# An antibody Fv against an archaeal DUF1805 domain-containing protein

Target, a DUF1805 domain-containing protein from Archaea: MAVVTDAGMVGCGAFDVDALEKFGYPAARVKPAGSASSIETVEDLLRGEIKGANRSACERGVAVGMTGREALDRL

Starting Fv, with each chain numbered sequentially and its residues prefixed H: (heavy) or L: (light) to distinguish them from the target's: VH: QVQLVESGGGVVQPGRSLRLSCAASGFTVDDYEMHWVRQAPGKGLEWVAVIWDGEDFTYYTDSVKGRFTISRDNSKNTLYLQMNTLRAEDTAVYYCARVLLVRTPRAHRFMDVWGKGTTVTVSS VL: DIQMTQSPSSLSASVGDRVTITCRASQSVGTDLNWYQQKPGKAPKLLIYAASSLQSGVPSRFSGSGSGTDFTLTISSLQPEDFATYYCQQQYRMPLTFGGGTKVEIK

Predicted structure:
Amino acid sequence: MAVVTDAGMVGCGAFDVDALEKFGYPAARVKPAGSASSIETVEDLLRGEIKGANRSACERGVAVGMTGREALDRL
Amino acid sequence: QVQLVESGGGVVQPGRSLRLSCAASGFTVDDYEMHWVRQAPGKGLEWVAVIWDGEDFTYYTDSVKGRFTISRDNSKNTLYLQMNTLRAEDTAVYYCARVLLVRTPRAHRFMDVWGKGTTVTVSS
Amino acid sequence: DIQMTQSPSSLSASVGDRVTITCRASQSVGTDLNWYQQKPGKAPKLLIYAASSLQSGVPSRFSGSGSGTDFTLTISSLQPEDFATYYCQQQYRMPLTFGGGTKVEIK
Repeated sequence: MAVVTDAGMVGCGAFDVDALEKFGYPAARVKPAGSASSIETVEDLLRGEIKGANRSACERGVAVGMTGREALDRL
Repeated sequence: QVQLVESGGGVVQPGRSLRLSCAASGFTVDDYEMHWVRQAPGKGLEWVAVIWDGEDFTYYTDSVKGRFTISRDNSKNTLYLQMNTLRAEDTAVYYCARVLLVRTPRAHRFMDVWGKGTTVTVSS
Repeated sequence: DIQMTQSPSSLSASVGDRVTITCRASQSVGTDLNWYQQKPGKAPKLLIYAASSLQSGVPSRFSGSGSGTDFTLTISSLQPEDFATYYCQQQYRMPLTFGGGTKVEIK
């Protein structure tokens, strides 16, 4: 699962955000937040915690420790 | 207990190189986003460079791209700024800074720990 | 790049005065706006993060407000130790940028 914006994306932990950096595409991946056990819905992704972000996402202000929603607001 | 101490500043001629060090204590430098910020005499603060935690991605202000390299050595818990092809406009006090992320309830980031600064003077 | 414009560039005030410093961003930074204090010969010190959150150990006479593009730092009753230069800084997007600074001097 992933949410895509005009500039980039946030996806679940299966996404290879480093591979997307080869294209300069801002990308980050989340893990489940709080009591959630998996990323199954868009809302799970929005509440999830960023565990990885590529260079292009970091340049846009995405950081490890943000929620998926906070990361998407920068993309 | 959390502290940053810069060293390696000095007076050098244009075109020369200088390496600044920023020794961290009370925390592991690799766990945090780390920055260099400079301040020319009588001027304001200018952001210079960042190295992100974990991935060692870097980014630089335009005026130093291709000349400066930010790095860290985790075995020494030390941040570096390698400054090549120095110019008169690089004359400044150089600070290293740690960015902390807190959630209340949204994520917020700020430079919570600054070093004392080290002075670089580029003069003929 | 996001430009940060501080106003005024300097001001003179007396102990006990209310001081207001403004910061305008060239595009929205949400609440990712920090304020720093710097005394001569010293490193900057964080005062306010997230536009309005007071850093631990900072006196309650300091307050911050705003979101988006317009931000204000207020010192409700100026004290002798508050004569310094103040900088706003956006933490929203690279490159990070500071305002030009506001020097607060003794009248």

All structures came from modeling, and their effects on binding were predicted rather than measured.

## Around Arg74 and Ala63

In the first trial, swapping L:aspartate 32 to tryptophan left predicted binding about level with the parent sequence, the best design so far, which was retained. L:Asp32, in CDR-L1, had formed a salt bridge with Arg74, whereas the indole rested against that arginine. New hydrogen bonds from H:Arg109 to the Gly61 backbone and from the L:Gln91 backbone to Arg74 may have offset the lost charge pair, although H:Arg109 also came close to Arg74's like charge.

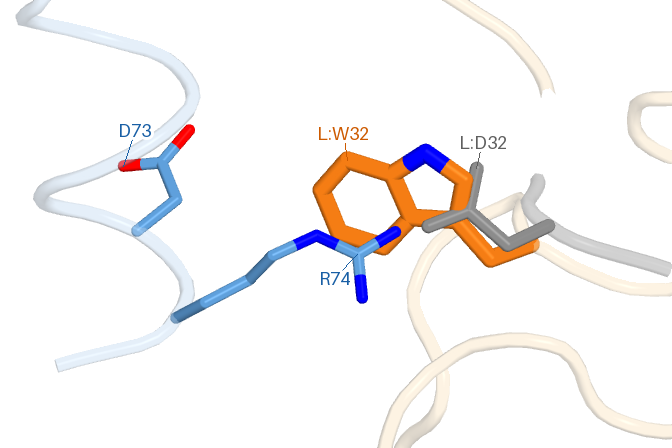
L:Aspartate 32 to tryptophan beside Asp73 and Arg74, with the old side chain gray, the new one orange and target residues blue. These views use one predicted model apiece and draw its polar contacts as dashes; the discussion ignores those that don't recur across predictions.

Modeling suggested that H:arginine 109 to proline greatly loosened binding. The CDR-H3 arginine had lain against Ala63, and the variant could not be placed reliably on the target. Proline removes a long side chain and restricts the backbone, so it may have distorted the loop as well as losing that contact.

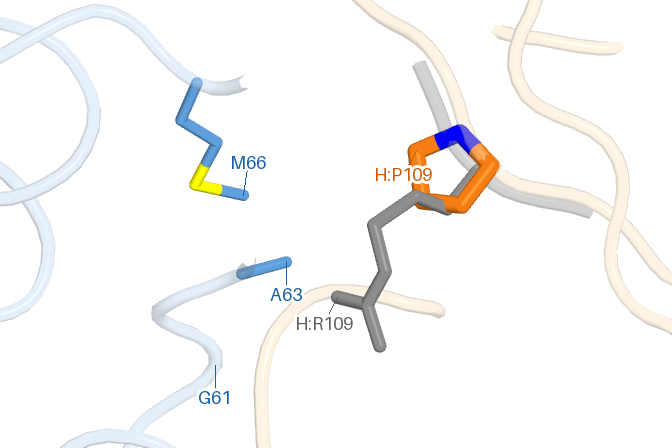
H:Arginine 109 to proline, overlaid on the parent's pose near Gly61, Ala63 and Met66.

## CDR-H2 along Asn54 to Glu59

The computed outcome of H:phenylalanine 57 to glutamine was an essentially unchanged complex, and the parent sequence stayed. Glutamine kept the ring's contacts with Asn54 and Arg55 and added a hydrogen bond to Asp18. H:Glu55 gained a salt bridge with Arg29 and contact with Gly52, while the H:Thr58 backbone lost its hydrogen bond to Arg55. An aromatic ring appeared dispensable here.

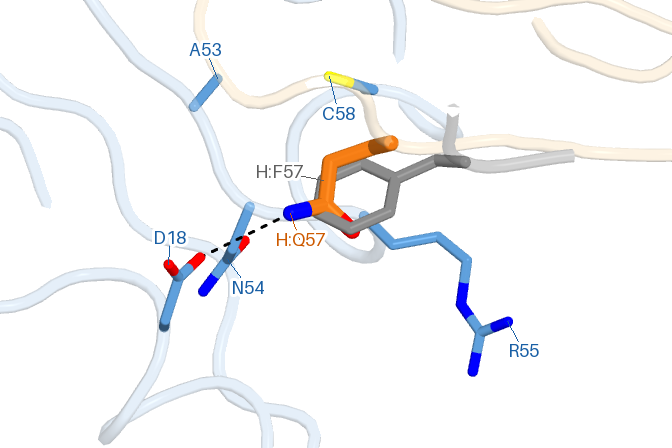
H:Phenylalanine 57 to glutamine, with Asp18, Asn54 and Arg55.

Given both H:phenylalanine 57 to glutamine and H:tyrosine 59 to phenylalanine, the next variant was expected to roughly equal the parent sequence, and it was not adopted. The glutamine repeated its contacts, and H:Phe59 leaned on Glu59 as tyrosine had. Elsewhere, the L:Tyr92 backbone gained a hydrogen bond to Arg74 and H:Ala107 left Met66. Since glutamine alone was also neutral, the tyrosine hydroxyl seemed to contribute little.

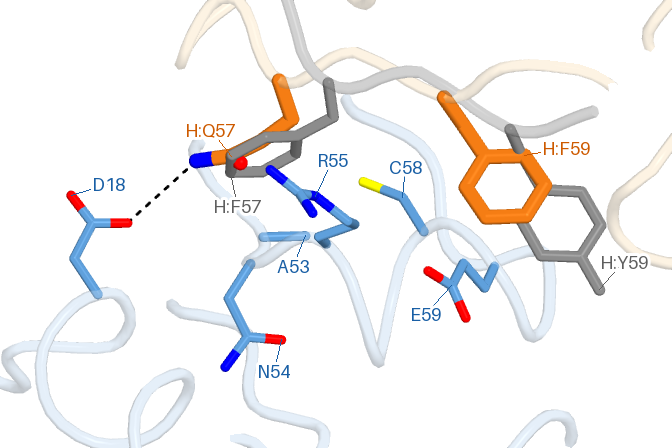
H:Phenylalanine 57 to glutamine and H:tyrosine 59 to phenylalanine, with Asp18, Asn54, Arg55 and Glu59.

Swapping H:phenylalanine 57 to aspartate produced a much weaker predicted binder. No dependable arrangement replaced the one in which the ring met Asn54 and Arg55. Because neutral glutamine was tolerated, charge was a plausible cause: although Arg55 was close, a carboxylate here would have joined the acidic Asp18 and H:Glu55.

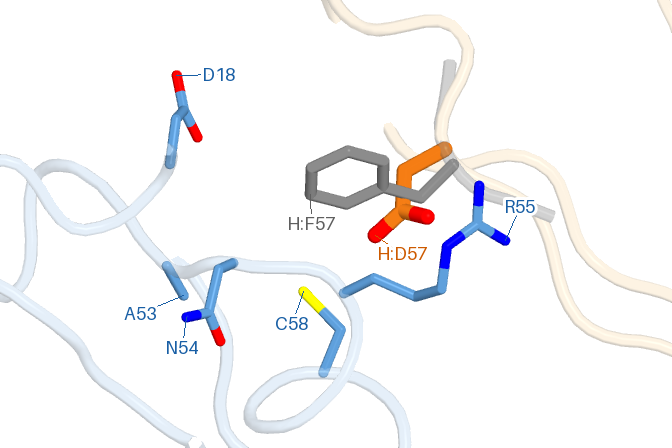
H:Phenylalanine 57 to aspartate, overlaid on the parent's pose near Asp18, Asn54 and Arg55.

## Facing Arg60, Gly65 and Arg74

The model indicated that L:arginine 93 to aspartate sharply loosened binding. This CDR-L3 arginine had rested against Arg60 despite their shared charge, so an acid might have looked a natural partner, yet the variant's position on the target was uncertain. The long side chain's contact may have mattered more than the repulsion, or nearby Glu59 may have disfavored an acid.

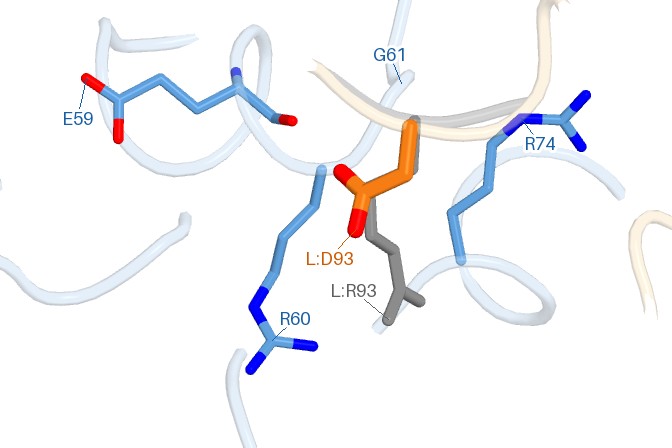
L:Arginine 93 to aspartate, overlaid on the parent's pose near Glu59 and Arg60.

The predicted result of H:leucine 101 to alanine was a severely destabilized complex. The CDR-H3 leucine had covered Gly65, and with alanine no convincing binding mode emerged. Glycine exposes the target's backbone to close approach, and a methyl group was probably too short to cover it.

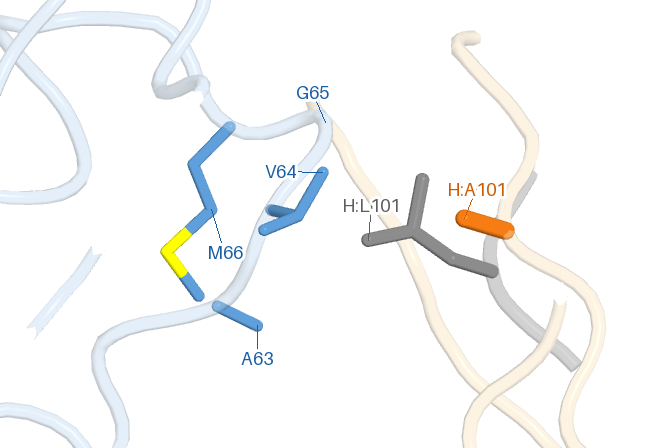
H:Leucine 101 to alanine, facing Ala63, Val64, Gly65 and Met66.

With H:tyrosine 59 to isoleucine and H:leucine 101 to aspartate, the variant was expected to fall far short of the parent sequence. The original residues had touched Glu59 and Gly65, respectively, and the new complex was too uncertain to assign contacts. A charge against Gly65 was a reasonable suspect after the alanine result, but the two swaps could not be separated.

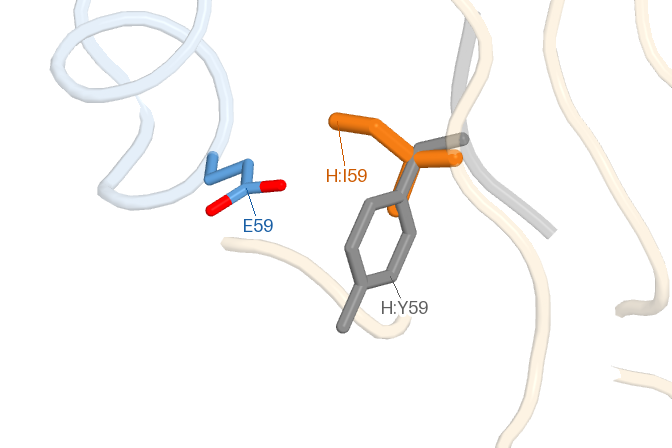
H:Tyrosine 59 to isoleucine, beside Glu59.

Exchanging L:aspartate 32 to arginine made a far weaker binder in the prediction, with no trustworthy placement on the target. The swap put a positive charge where the salt bridge to Arg74 had been. Neutral tryptophan had been tolerated, which pointed to repulsion as the added cost.

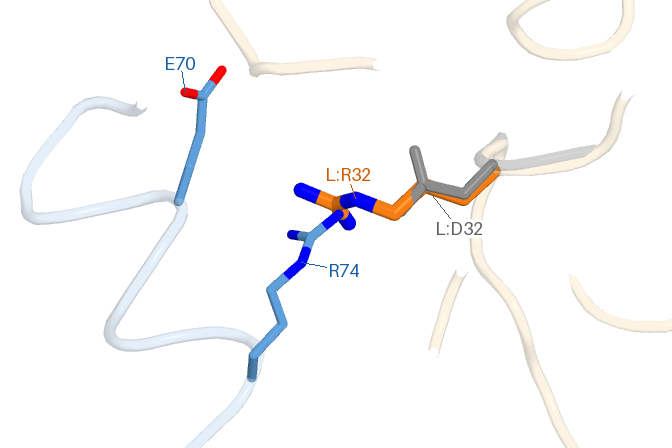
L:Aspartate 32 to arginine, overlaid on the parent's pose near Glu70 and Arg74.

## The two sides of Glu59

The modeled complex suggested that H:phenylalanine 57 to leucine together with H:tyrosine 59 to histidine tightened binding, and this variant became the parent sequence. Leucine preserved the contacts with Asn54 and Arg55. Histidine stayed against Glu59 and added a hydrogen bond, a natural pairing of imidazole with carboxylate. That bond may have helped, but neither swap was tested alone.

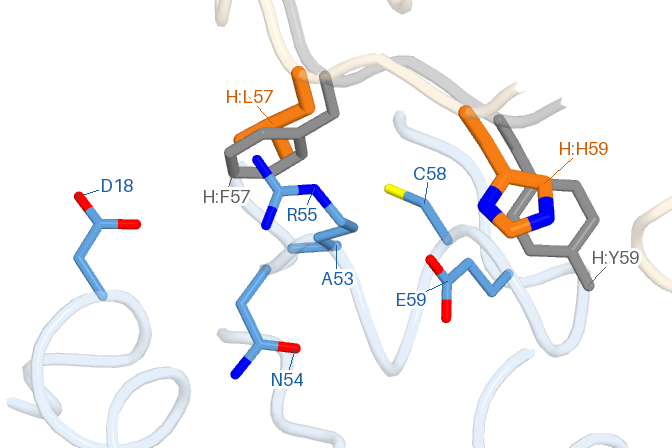
H:Phenylalanine 57 to leucine and H:tyrosine 59 to histidine, with Asn54, Arg55 and Glu59.

The computed effect of L:methionine 94 to serine was a more stable complex, and the swap was carried forward. Both residues touched Glu59 and made a backbone-to-backbone hydrogen bond with it. A small polar group may have suited the acidic neighbor better, but the contacts did not explain the gain. Indeed, H:His59 lost its hydrogen bond to Glu59, and L:Tyr92 eased away from Arg74.

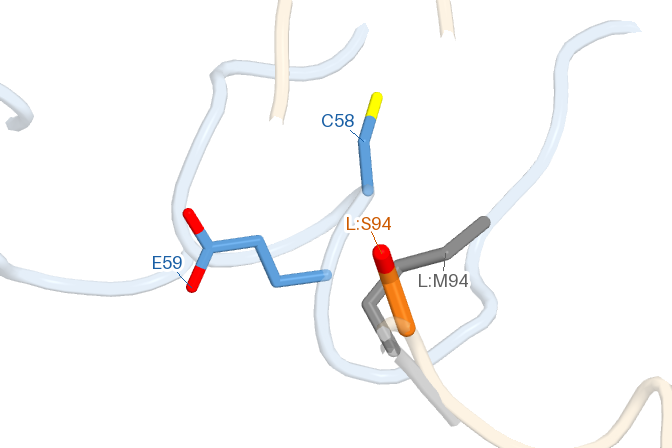
L:Methionine 94 to serine, beside Cys58 and Glu59.

## Arg74 and Val64

Given L:aspartate 32 to tryptophan in this new background, the variant was expected to bind less well than the parent sequence. Again the salt bridge with Arg74 gave way to ring contact, and H:Arg109 bonded to the Gly61 backbone. This time the L:Gln91 hydrogen bond did not appear, perhaps leaving less compensation. A swap that was neutral in one setting carried a cost in another.

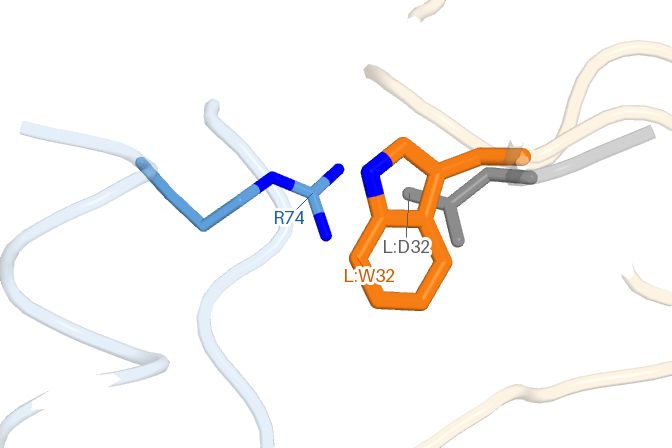
L:Aspartate 32 to tryptophan, against Arg74.

Swapping H:aspartate 53 to valine gave a stronger predicted binder, which became the parent sequence. The CDR-H2 aspartate had only grazed Val64, whereas valine settled against it. The likely benefit was a hydrophobic contact in place of a carboxylate, which is costly to strip of water beside a nonpolar group.

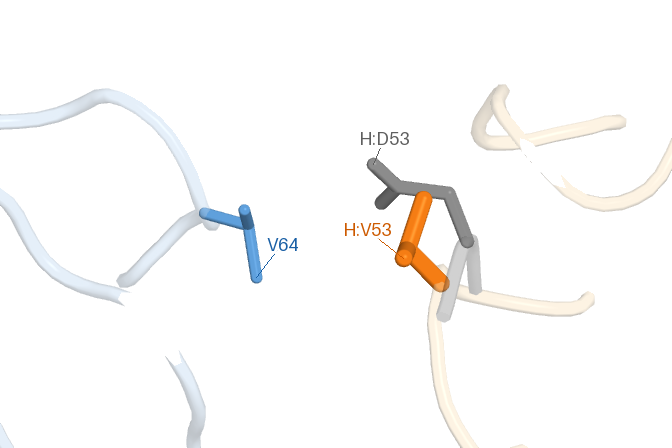
H:Aspartate 53 to valine, against Val64.

## The CDR-H2, CDR-L3 and CDR-H3 contacts

Modeling indicated that H:leucine 57 to isoleucine combined with L:tyrosine 92 to isoleucine loosened binding. H:Ile57 still met Asn54 and Arg55. L:Tyr92 had brushed Arg60, Gly61, Asp73 and Arg74, but its replacement reached only the first two. Either that shorter reach or the altered branching at H:57 could have been responsible.

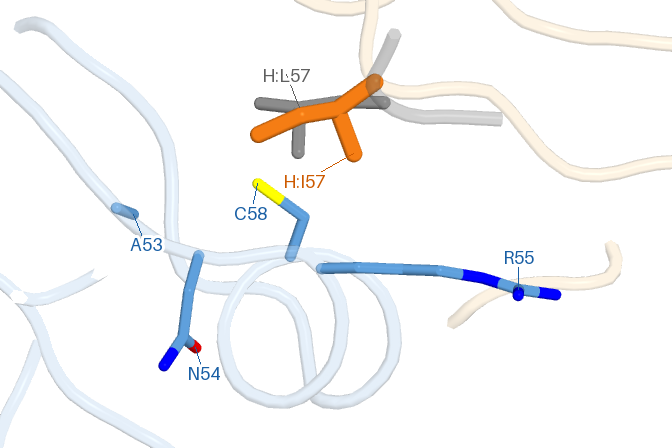
H:Leucine 57 to isoleucine, beside Asn54 and Arg55.

The predicted outcome of H:leucine 101 to tyrosine was a less stable complex. Instead of covering Gly65, tyrosine lay against Met66 and hydrogen-bonded to Glu70. H:Arg103 gained a bond to the Gly65 backbone, but H:Arg109 left Ala63, and the H:Ala107 backbone exchanged its bond with Glu70 for one with Arg74. The larger ring apparently shifted CDR-H3 at a cost its new contacts did not repay.

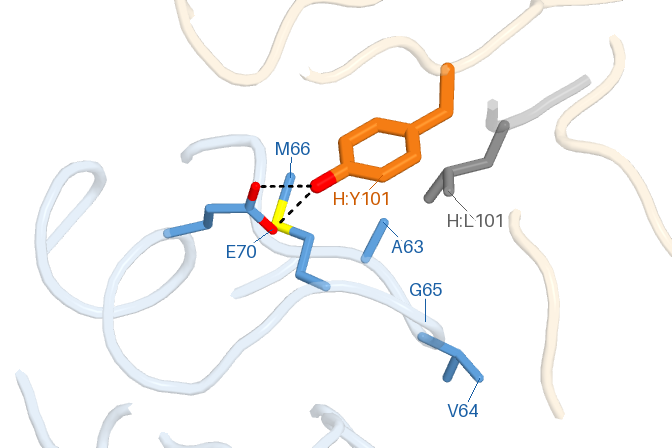
H:Leucine 101 to tyrosine, with Gly65, Met66 and Glu70.

With H:leucine 57 to asparagine, the variant was expected to roughly match the parent sequence, which was kept. Asparagine retained contact with Arg55 and traded that with Asn54 for a hydrogen bond to the Ala53 backbone, while H:Glu55 approached the like-charged Asp18. The tolerance of this close neutral analog of aspartate supported charge as the earlier problem, though the backgrounds differed.

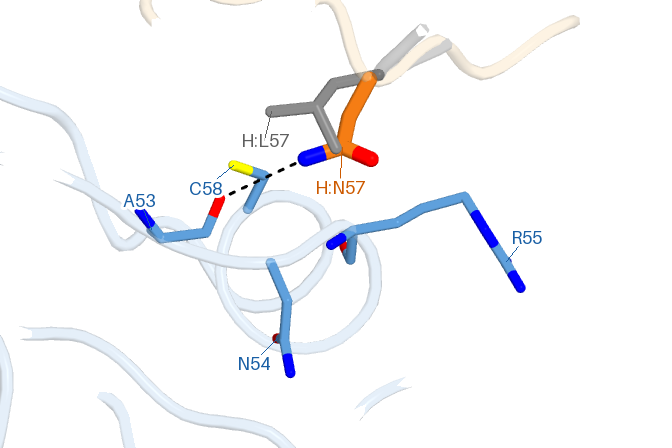
H:Leucine 57 to asparagine, with Ala53, Asn54 and Arg55.

Swapping H:arginine 103 to lysine left predicted binding about the same, so arginine stayed. In the parent sequence it formed a salt bridge with Glu70. Lysine instead hydrogen-bonded to the Gly65 backbone, as arginine had in the starting design. Either partner seemed able to satisfy a long, basic side chain.

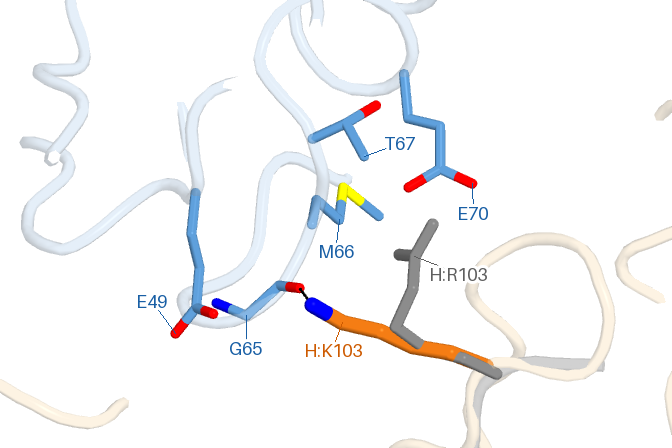
H:Arginine 103 to lysine, with Gly65 and Glu70.

The modeled complex suggested that H:leucine 101 to glycine together with L:arginine 93 to methionine greatly loosened binding. Glycine made no lasting contact where leucine had covered Gly65, and methionine only skimmed Glu59 and Arg60. Removing the charge clash with Arg60 thus came with a loss of close contact. H:Arg103 bonded to the Gly65 backbone, and H:Arg109 drew near the like-charged Arg74. The glycine's effect could not be isolated, although the loss echoed the alanine trial.

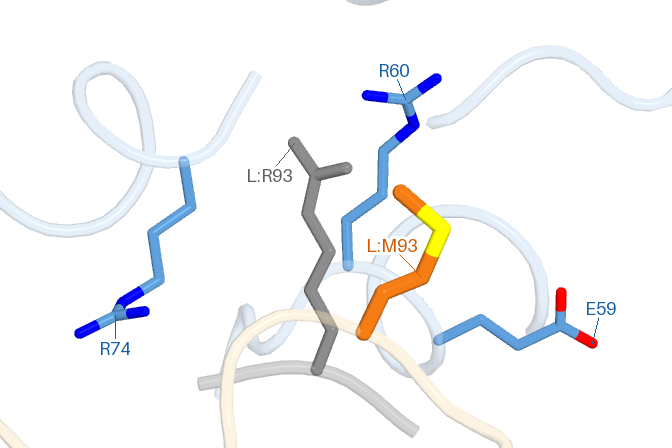
L:Arginine 93 to methionine, near Glu59, Arg60 and Arg74.

## The assembled interface

The best design carried four swaps: H:aspartate 53 to valine, H:phenylalanine 57 to leucine, H:tyrosine 59 to histidine and L:methionine 94 to serine. It was predicted to bind far better than the starting Fv, with a confidently modeled interface.

Final Fv: VH: QVQLVESGGGVVQPGRSLRLSCAASGFTVDDYEMHWVRQAPGKGLEWVAVIWVGEDLTHYTDSVKGRFTISRDNSKNTLYLQMNTLRAEDTAVYYCARVLLVRTPRAHRFMDVWGKGTTVTVSS VL: DIQMTQSPSSLSASVGDRVTITCRASQSVGTDLNWYQQKPGKAPKLLIYAASSLQSGVPSRFSGSGSGTDFTLTISSLQPEDFATYYCQQQYRSPLTFGGGTKVEIK

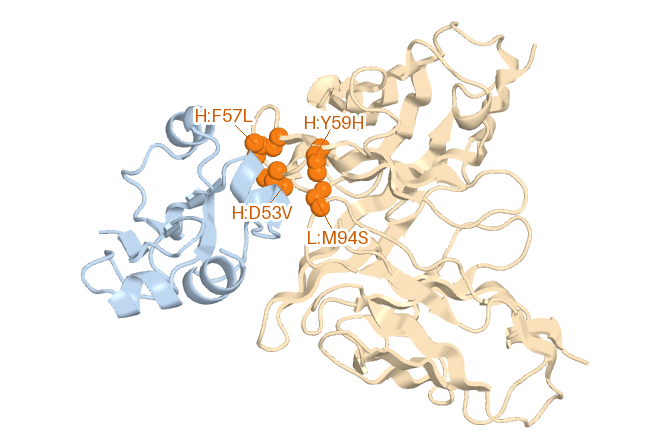
The final complex, with the target pale blue, the binder pale orange and the side chains changed from the start as orange spheres.

The predictions favored fitted aliphatic side chains over the target's Val64 and Gly65: valine at H:53 and leucine at H:101, where both a smaller and a larger residue did worse. Around Glu59 they favored small, polar L:Ser94 and H:His59, the latter adopted jointly with H:Leu57. Position H:57 accepted several uncharged side chains against Arg55. H:Trp52 against Cys58 and Glu59, and backbone hydrogen bonds from H:Asp56 and H:Thr58 to Arg55 and from H:Ala107 to Glu70, also supported the modeled interface but were not varied.

Among the charged positions, the predictions favored an acid at L:32 for Arg74, either arginine or lysine at H:103 near Glu70 and Gly65, and retention of L:Arg93 against Arg60 and H:Arg109 against Ala63. They argued against aspartate at H:53, H:57 or L:93, a positive charge at L:32, proline at H:109, and any shortening of H:Leu101.